# Nanobody variants against peptidyl-tRNA hydrolase

Target, peptidyl-tRNA hydrolase: MEENIKQVIIIRKDLKMPKGKMVAQGSHASLGAILETMRRKELNKNSYELILDIEKHSDLDVWINGIFKKVCLYVNSESELTNIYNKAMEMKLPAYMTVDLGLTVFNGVKQKTAVAIGPAKGDKIDEITGNLKLL

Starting nanobody, numbered sequentially along the chain: QVQLQESGGGLVQAGGSLRLSCAASGSTFVFNRMGWYRQAPGKQRELVAHSQLFGVPVYADSVKGRFTISRDNAKNTVYLQMNSLKPEDTAVYYCNAVRFEGSGKTDDYWGQGTQVTVSS

Co-folded model of the target and the binder:
């Protein structure tokens, strides 16, 4: 049970990012999808806590105690990436959109570069991304 | 009980600007997301912009470069600066706030909406 729990990372291949940038953007999305589900608790004016509450046997619990299964996919447009992100939010799946400020590669122009979805059951994620190609 | 109160809507000529505000009351926590959706008559509600707990905000393609979202966590308030307004921006704008519960559940909160009308 839960062997099909995964996180999917979708990269904008049309942006023709160097390999290192693709890894960085995908990594940002993957981490962001987890961080965005945490509770933020202010301790004082100089510090705060991030708390990840994990229910036993949840998709998150299975995933973090397993192999951190990830599948990398791609799209060729900003509109495709945004549509995927919006569908993930509608389905209440963990999701994060990486927006790069464009300071190094995109001439200062902000770009939507990557989305991560999950961890969640693979059949749920496949409703959104099942037709996408592997990166 | 969490309540969201929008303000700043109204009538404006094309090319003009408006600033929407949404204050959350009844909560002592930082929301995971705060943002804005809009709905024009006969159309589906669509995302305009939302903050993320971390990182850069997400914008709809149709408002990119014209709208700026910002957030004041101390006041539990989100703002939408709307510049270079067009008649197609006419809609009811809804504030949305989301909290992730520790058991994998999410709580969505919605305001009652504020009308924005852009005349040509």
């Amino acid at each position: 049970m839960e062997e099909n729990i995964k996180q999917v990372i979708i990269i904008r291949k049309d942006l023709k990012m160097p390999k290192g940038k693709m890894v960085a953007q995908g990594s940002h999305a993957s981490l962001g999808a987890i961080l965005e589900t945490m509770r933020r608790k202010e301790l004082n004016k100089n510090s705060y806590e991030l708390i990840l509450d994990i229910e036993k046997h949840s998709d998150l619990d299975v995933w973090i105690n397993g192999i951190f299964k990830k599948v990398c996919l791609y799209v060729n447009s900003e509109s495709e990436l945004t549509n995927i992100y919006n569908k993930a939010m509608e389905m209440k799946l963990p999701a994060y959109m990486t927006v790069d400020l464009g300071l190094t590669v995109f001439n200062g122009v902000k770009q939507k570069t990557a989305v991560a979805i999950g961890p969640a059951k693979g059949d749920k994620i496949d409703e959104i991304t099942g037709n996408l190609k592997l990166l | 009980q969490v309540q969201l109160q929008e303000s700043g809507g109204g009538l404006v000529q094309a090319g003009g600007s408006l600033r929407l505000s949404c204050a959350a009351s009844g909560s002592t926590f930082v929301f995971n997301r705060m943002g804005w959706y809009r709905q024009a008559p006969g159309k589906q509600r669509e995302l305009v912009a939302h903050s993320q707990l971390f990182g850069v905000p997400v914008y709809a393609d149709s408002v990119k470069g014209r709208f700026t979202i910002s957030r004041d966590n101390a006041k539990n308030t989100v703002y939408l600066q709307m510049n270079s307004l067009k008649p197609e921006d006419t809609a009811v704008y809804y504030c949305n706030a989301v909290r992730f519960e520790g058991s994998g559940k999410t709580d969505d909160y919605w305001g009652q909406g504020t009308q924005v009308t852009v005349s040509s």

The site included target helix residues Leu35–Thr37, Tyr85 and Met89, and strand residues Arg39, Arg40 and Tyr96. All three binder CDRs reached it, CDR2 most extensively. Every structure and binding outcome here was computed rather than measured.

Each variant was made from, and compared with, the working design, the best one so far.

## His50→Arg, Leu53→Phe

This CDR2 variant's predicted interface was worse than the starting design's. His50 had hydrogen-bonded to target Tyr85, and the Leu53 backbone to target Glu36. No reliable pose emerged, so crowding by the larger side chains remained only a possibility.

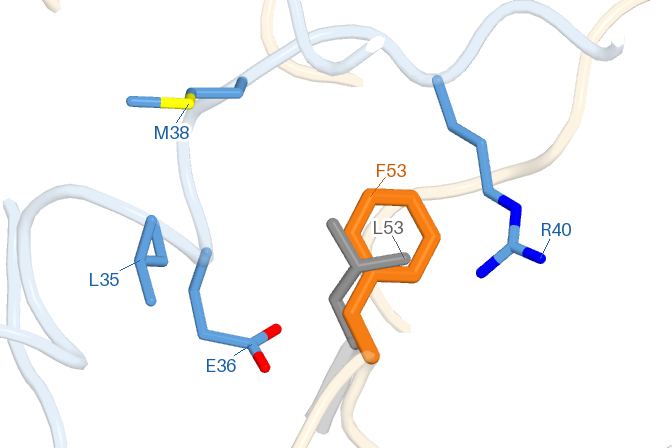
Leu53→Phe near target Glu36 and Arg40, with the old side chain gray, the new one orange and target residues blue. Dashes in these pictures mark polar contacts in a single prediction; some don't hold up in repeat predictions, and the text doesn't count them.

## Val56→Glu, Arg99→Gln

This variant was probably a better binder and became the working design. In CDR2, Glu56 kept valine's packing against target Val99 and Leu101 and added a salt bridge to target Lys110. In CDR3, Gln99 removed a positive charge beside target Arg39. Either electrostatic change could have helped.

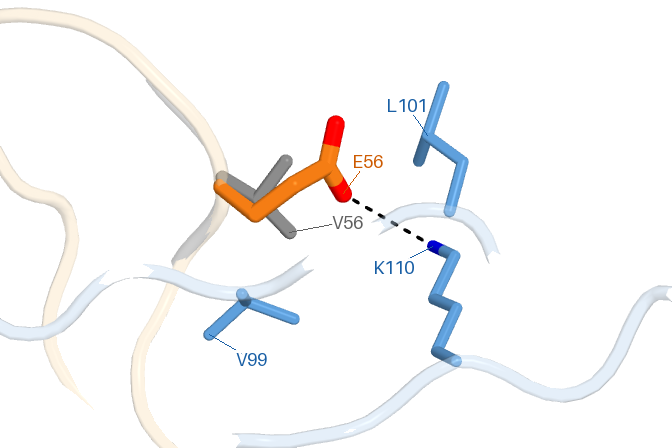
Val56→Glu with target Val99, Leu101 and Lys110.

## Val30→Thr, Gly102→Asp

These mutations worsened predicted binding. Thr30 in CDR1 kept the backbone hydrogen bond to target Arg40 but lost packing against target Glu42. Asp102 in CDR3 brought a potentially repulsive charge near target Asp53 and Glu55, and binder Asp108 lost its salt bridge to target Lys92.

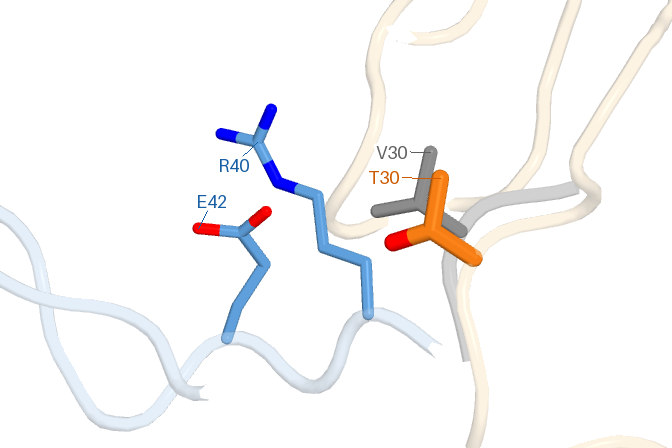
Val30→Thr with target Arg40 and Glu42.

## Phe54→Tyr, Lys105→Gly

This binder was expected to stick less well than the working design. Tyr54 in CDR2 still lay against target Leu35 but gave up phenylalanine's contacts with target Tyr48, Leu50 and Tyr96. CDR3 position 105 made no lasting contact before or after.

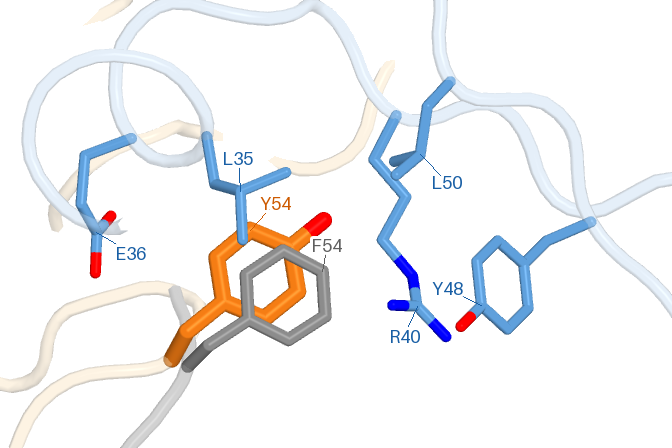
Phe54→Tyr with target Leu35, Tyr48 and Leu50.

## Val30→Thr, Val58→Ala

With these mutations, the modelled complex seemed more loosely bound. Thr30 again left target Glu42, and the shorter Ala58 in CDR2 reached target Tyr85 but not Met97. Binder Gln52 shifted from target Tyr96 and Met97 toward Glu36 and Tyr85, while binder His50 lost its hydrogen bond.

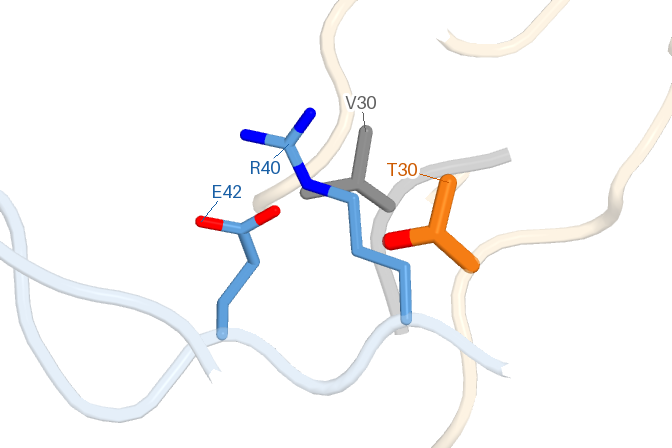
Val30→Thr beside target Arg40 and Glu42.

## Arg33→Ser, Val58→Ala, Gly102→Asp

Predicted target engagement was reduced. Ser33 in CDR1 only grazed target Met89, which arginine had lain against. Ala58 again fell short of target Met97, and Asp102 pressed against the similarly charged target Asp53.

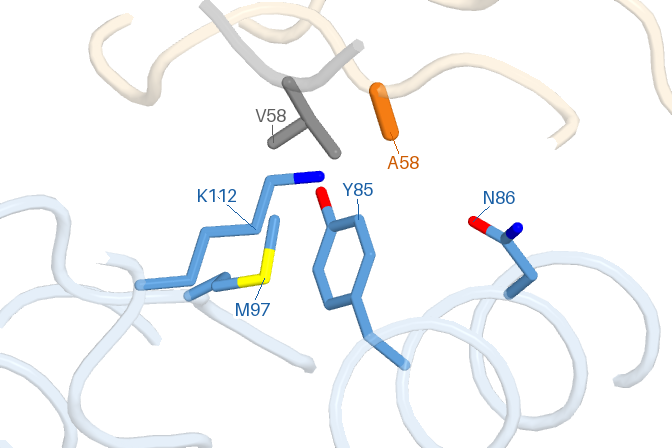
Val58→Ala with target Tyr85 and Met97.

## Glu101→Asn, Thr106→Val

This CDR3 variant's computed interface was likely better, and it became the working design. Asn101, like glutamate, only brushed target Arg39 and Asp53, but carried no charge. Val106 settled against target Lys92, which threonine had hardly reached. Less repulsion, added nonpolar contact or both may have contributed.

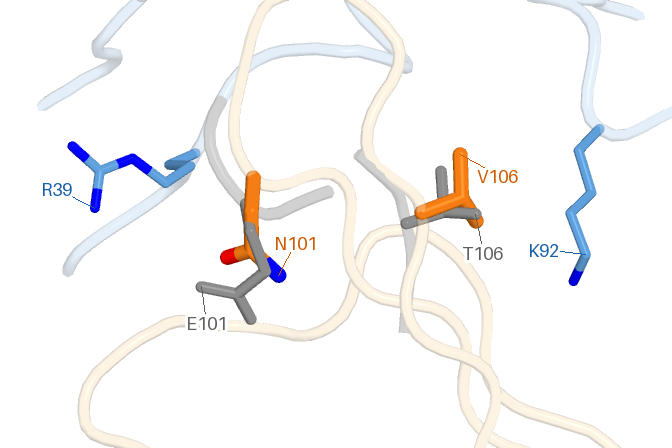
Glu101→Asn and Thr106→Val with target Arg39 and Lys92.

## Val58→Ala, Gly102→Asp

The prediction here was a worse binder. Ala58 lost target Met97, and Asp102 sat near target Asp53 and Glu55. New contacts, including a hydrogen bond from binder Arg33 to the target Leu93 backbone, apparently did not compensate.

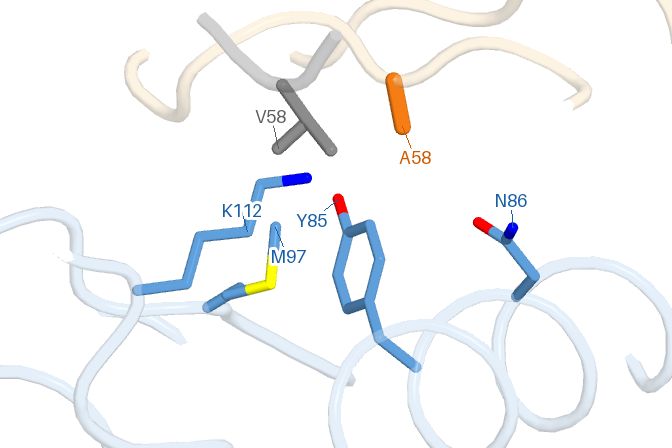
Val58→Ala near target Tyr85, Asn86 and Met97.

## Arg33→Ser, Val58→Ala

Predicted binding held about level, and the working design was retained. The smaller side chains largely withdrew from target Met89 and Met97. The binder framework may have made up the difference: Tyr37 hydrogen-bonded to target Lys92, and Leu47 met target Asn86 and Glu90.

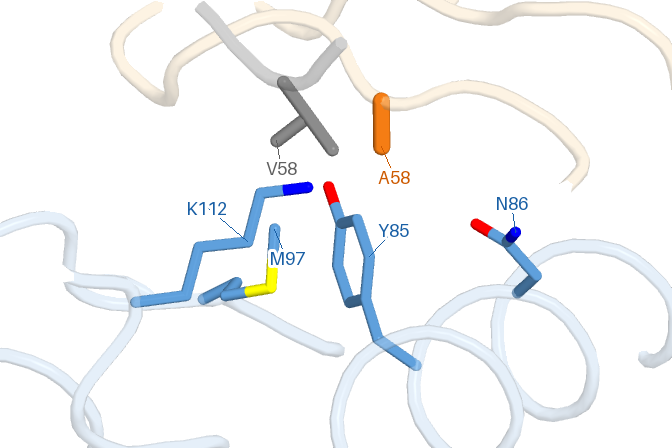
Val58→Ala beside target Tyr85, Asn86 and Met97.

## Gly55→Ile, Ser103→Arg, Asp108→Gln

This binder was predicted to stick far less well. Gly55 in CDR2 had skimmed target Tyr96. In CDR3, Ser103 had hydrogen-bonded to the backbone at target Asp53 and Glu55, and Asp108 had paired with target Lys92, a salt bridge glutamine cannot form. Without a dependable pose, the cause stayed unresolved.

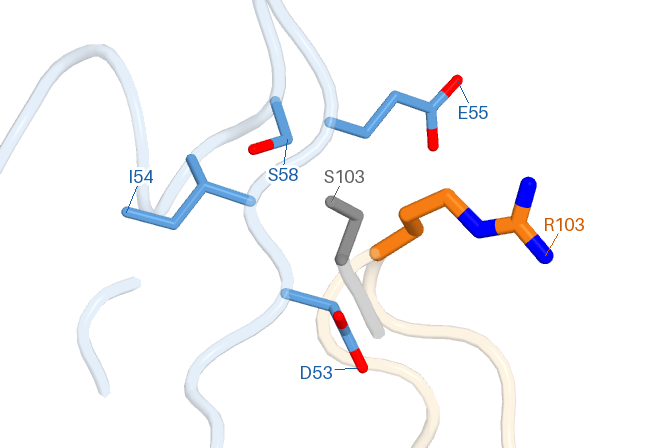
Ser103→Arg near target Asp53 and Glu55.

## Phe54→Leu, Phe100→Thr

The computed complex seemed looser. Leu54 retained target Leu35 but lost Tyr48, Leu50 and the backbone hydrogen bond to Glu36. Thr100 in CDR3 stayed against target Thr37 and added Arg39. Losing aromatic surface at either position may have mattered.

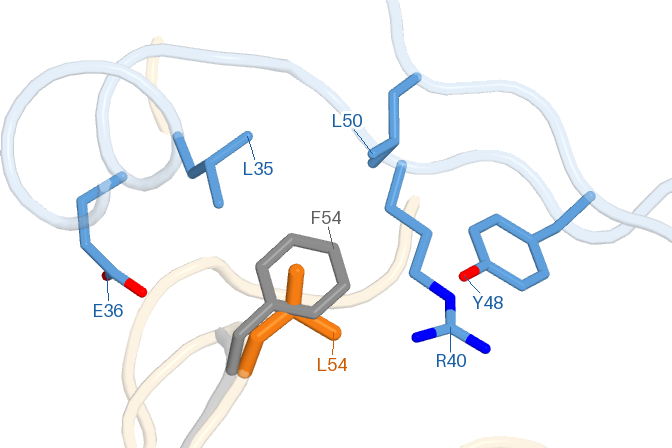
Phe54→Leu with target Leu35, Tyr48 and Leu50.

## Phe29→Gln, Gly55→Lys

Modelled engagement was greatly reduced, with no trustworthy pose. Phe29 in CDR1 had rested against target Arg39 and Lys41, whose long carbon chains can support a ring. Both Gly55 replacements had now accompanied loss of the pose, suggesting a need for glycine, though neither was tested alone.

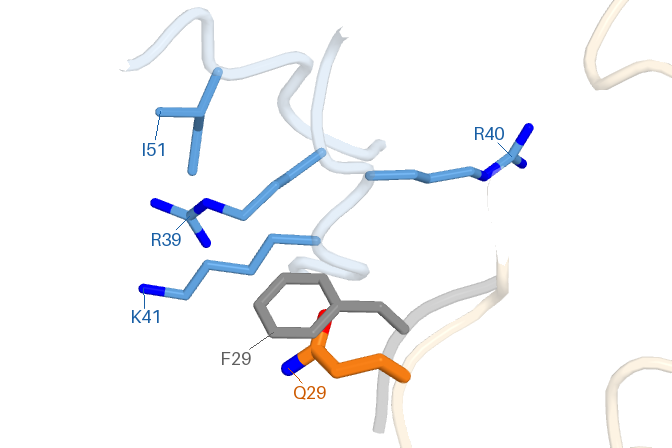
Phe29→Gln near target Arg39 and Lys41.

## Val30→Thr, Phe54→Tyr, Val58→Ala

The predicted interface was better, and all three mutations were carried forward. Tyr54 traded packing against target Tyr48 and Leu50 for contact with Glu36 and a hydrogen bond to Arg40, absent in the earlier tyrosine variant. Thr30 kept only its backbone bond, and Ala58 only target Tyr85. Binder Arg33, Tyr37 and Leu47 gained contacts with target Leu93, Lys92 and Asn86, respectively.

Each mutation had appeared in variants that fared worse, so the benefit probably depended on the combination and its background.

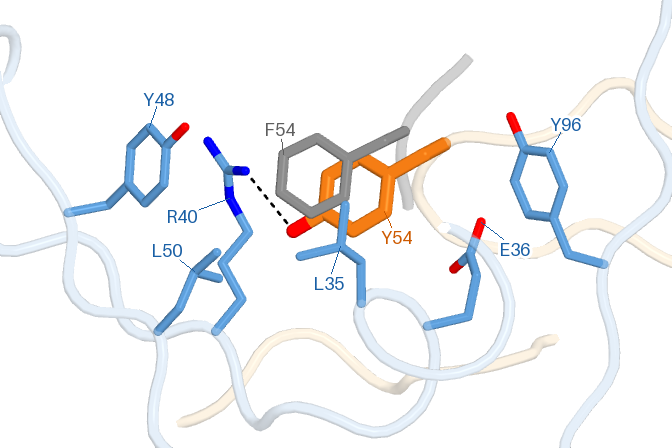
Phe54→Tyr with target Leu35, Glu36 and Arg40.

## Arg33→Ser, Gly102→Asp

This was probably a neutral change for binding and was not adopted. Ser33 lost the hydrogen bond to target Leu93 and most contact with Met89. Asp102 lost glycine's backbone bond to target Glu55 but scarcely approached Asp53. New packing by binder Tyr37 and Gln52 may have offset the losses.

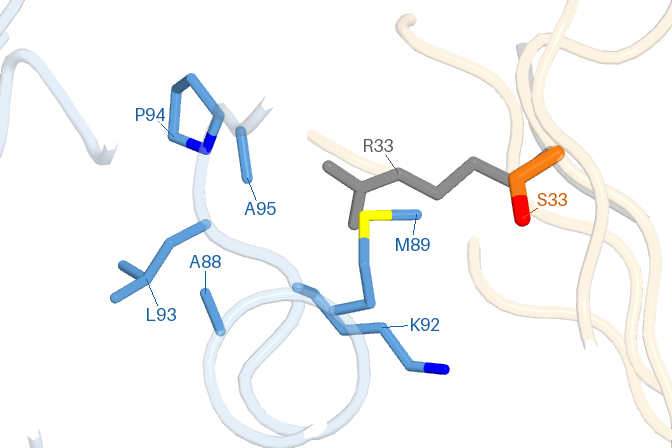
Arg33→Ser with target Met89 and Leu93.

## Tyr54→Phe, Phe100→Tyr

These mutations made computed binding far worse. Phe54 regained target Tyr48 and Leu50 but, lacking a hydroxyl, lost the hydrogen bond to Arg40. Tyr100 exchanged packing against target Leu93 and Pro94 for a hydrogen bond to the Leu93 backbone. The contacts recently gained by binder Arg33, Tyr37 and Leu47 disappeared.

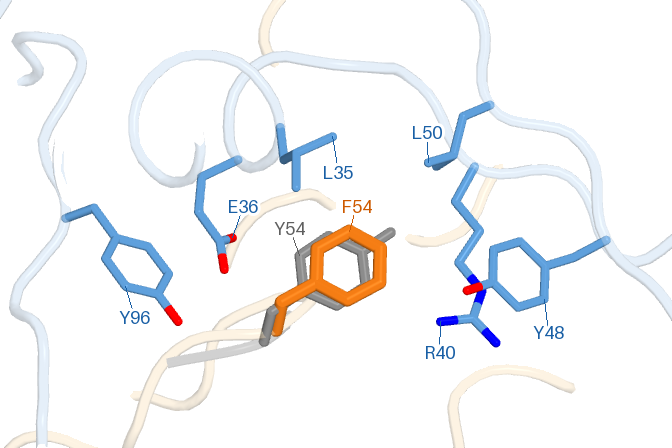
Tyr54→Phe with target Arg40, Tyr48 and Leu50.

## Thr30→Glu, His50→Val, Tyr54→His

This binder was expected to stick much less well than the working design. Glu30 lost its hold on target Arg40, as did His54. Val50 hardly reached target Tyr85, whereas histidine had packed against Tyr85 and Met89 and hydrogen-bonded to Asn86. Any of these losses could have contributed.

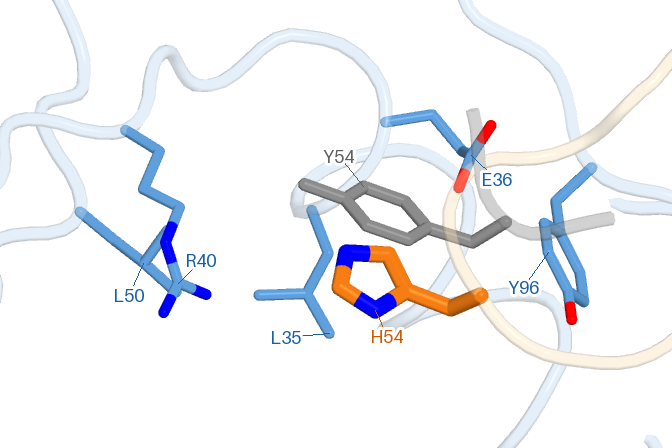
Tyr54→His with target Leu35, Glu36 and Arg40.

## Glu56→Asp, Ser103→Gly

The predicted complex seemed less tightly bound. Asp56 preserved the contacts with target Val99 and Lys110, and position 103 stayed peripheral. Binder Asn96 lost a hydrogen bond to target Lys92, but the mutated residues' own contacts did not explain the decline.

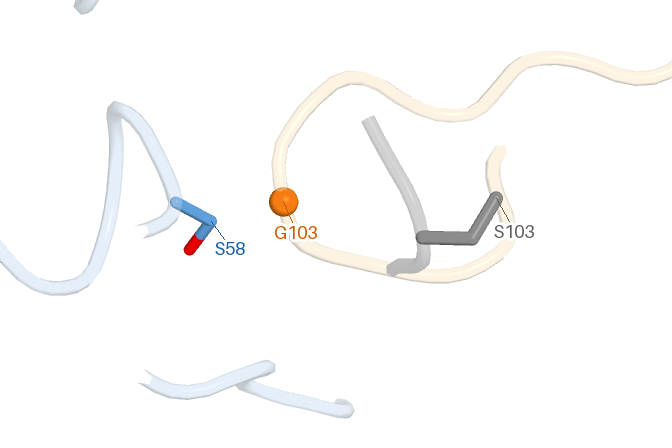
Ser103→Gly near target Ser58, with the old binder laid onto the new pose.

## Arg33→Ser, Tyr54→Phe, Phe100→Tyr

Computed engagement was reduced. Phe54 again lacked the bond to target Arg40, Tyr100 kept only target Thr37, and Ser33 largely withdrew from target Met89 and Leu93. The decline was smaller than without Arg33→Ser, for reasons the contacts left unclear.

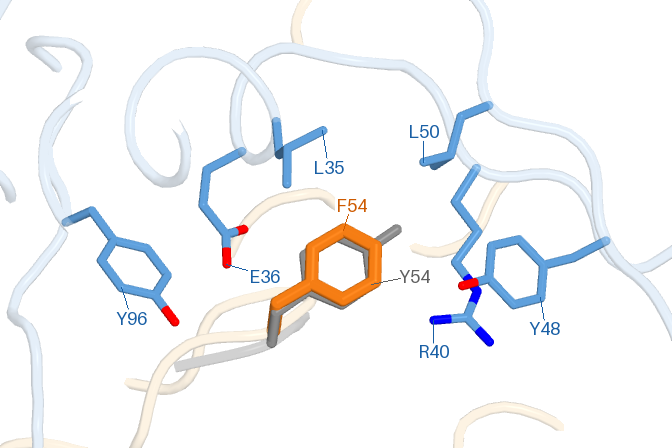
Tyr54→Phe beside target Leu35, Arg40 and Leu50.

## Final design

The best design carried Val30→Thr, Phe54→Tyr, Val56→Glu, Val58→Ala, Arg99→Gln, Glu101→Asn and Thr106→Val. It had a confidently modelled interface and was predicted to bind far better than the start.

Final sequence: QVQLQESGGGLVQAGGSLRLSCAASGSTFTFNRMGWYRQAPGKQRELVAHSQLYGEPAYADSVKGRFTISRDNAKNTVYLQMNSLKPEDTAVYYCNAVQFNGSGKVDDYWGQGTQVTVSS

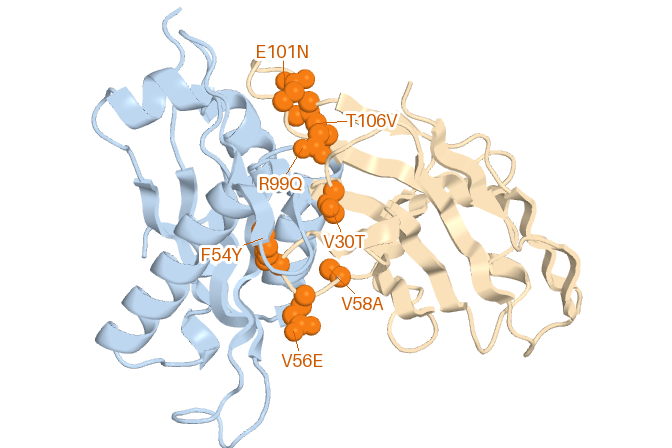
The final complex, with the target pale blue, the binder pale orange and side chains that differ from the start as orange spheres.

## What the target wants from a binder

The predictions favored backbone hydrogen bonds from binder positions 53–55 to target Glu36, and from position 30 to target Arg40. Position 54 suited an aromatic ring against target Leu35, with tyrosine preferred in the setting where it also bonded to Arg40. The best design kept binder Phe29 against target Arg39–Lys41, His50 against target Tyr85 and Met89, and Phe100 against target Thr37, Leu93 and Pro94. Binder Ala58 suited only some combinations, and Arg33 appeared replaceable.

Favored designs also matched local charge, with binder Glu56 facing target Lys110, binder Asp108 facing target Lys92, neutral residues at binder positions 99 and 101, and a nonpolar one at 106.

The predictions argued against replacing binder Gly55, His50 or Phe100, and against an acid at position 102 that approached target Asp53 and Glu55. Because mutations always came in groups, these preferences remained inferences.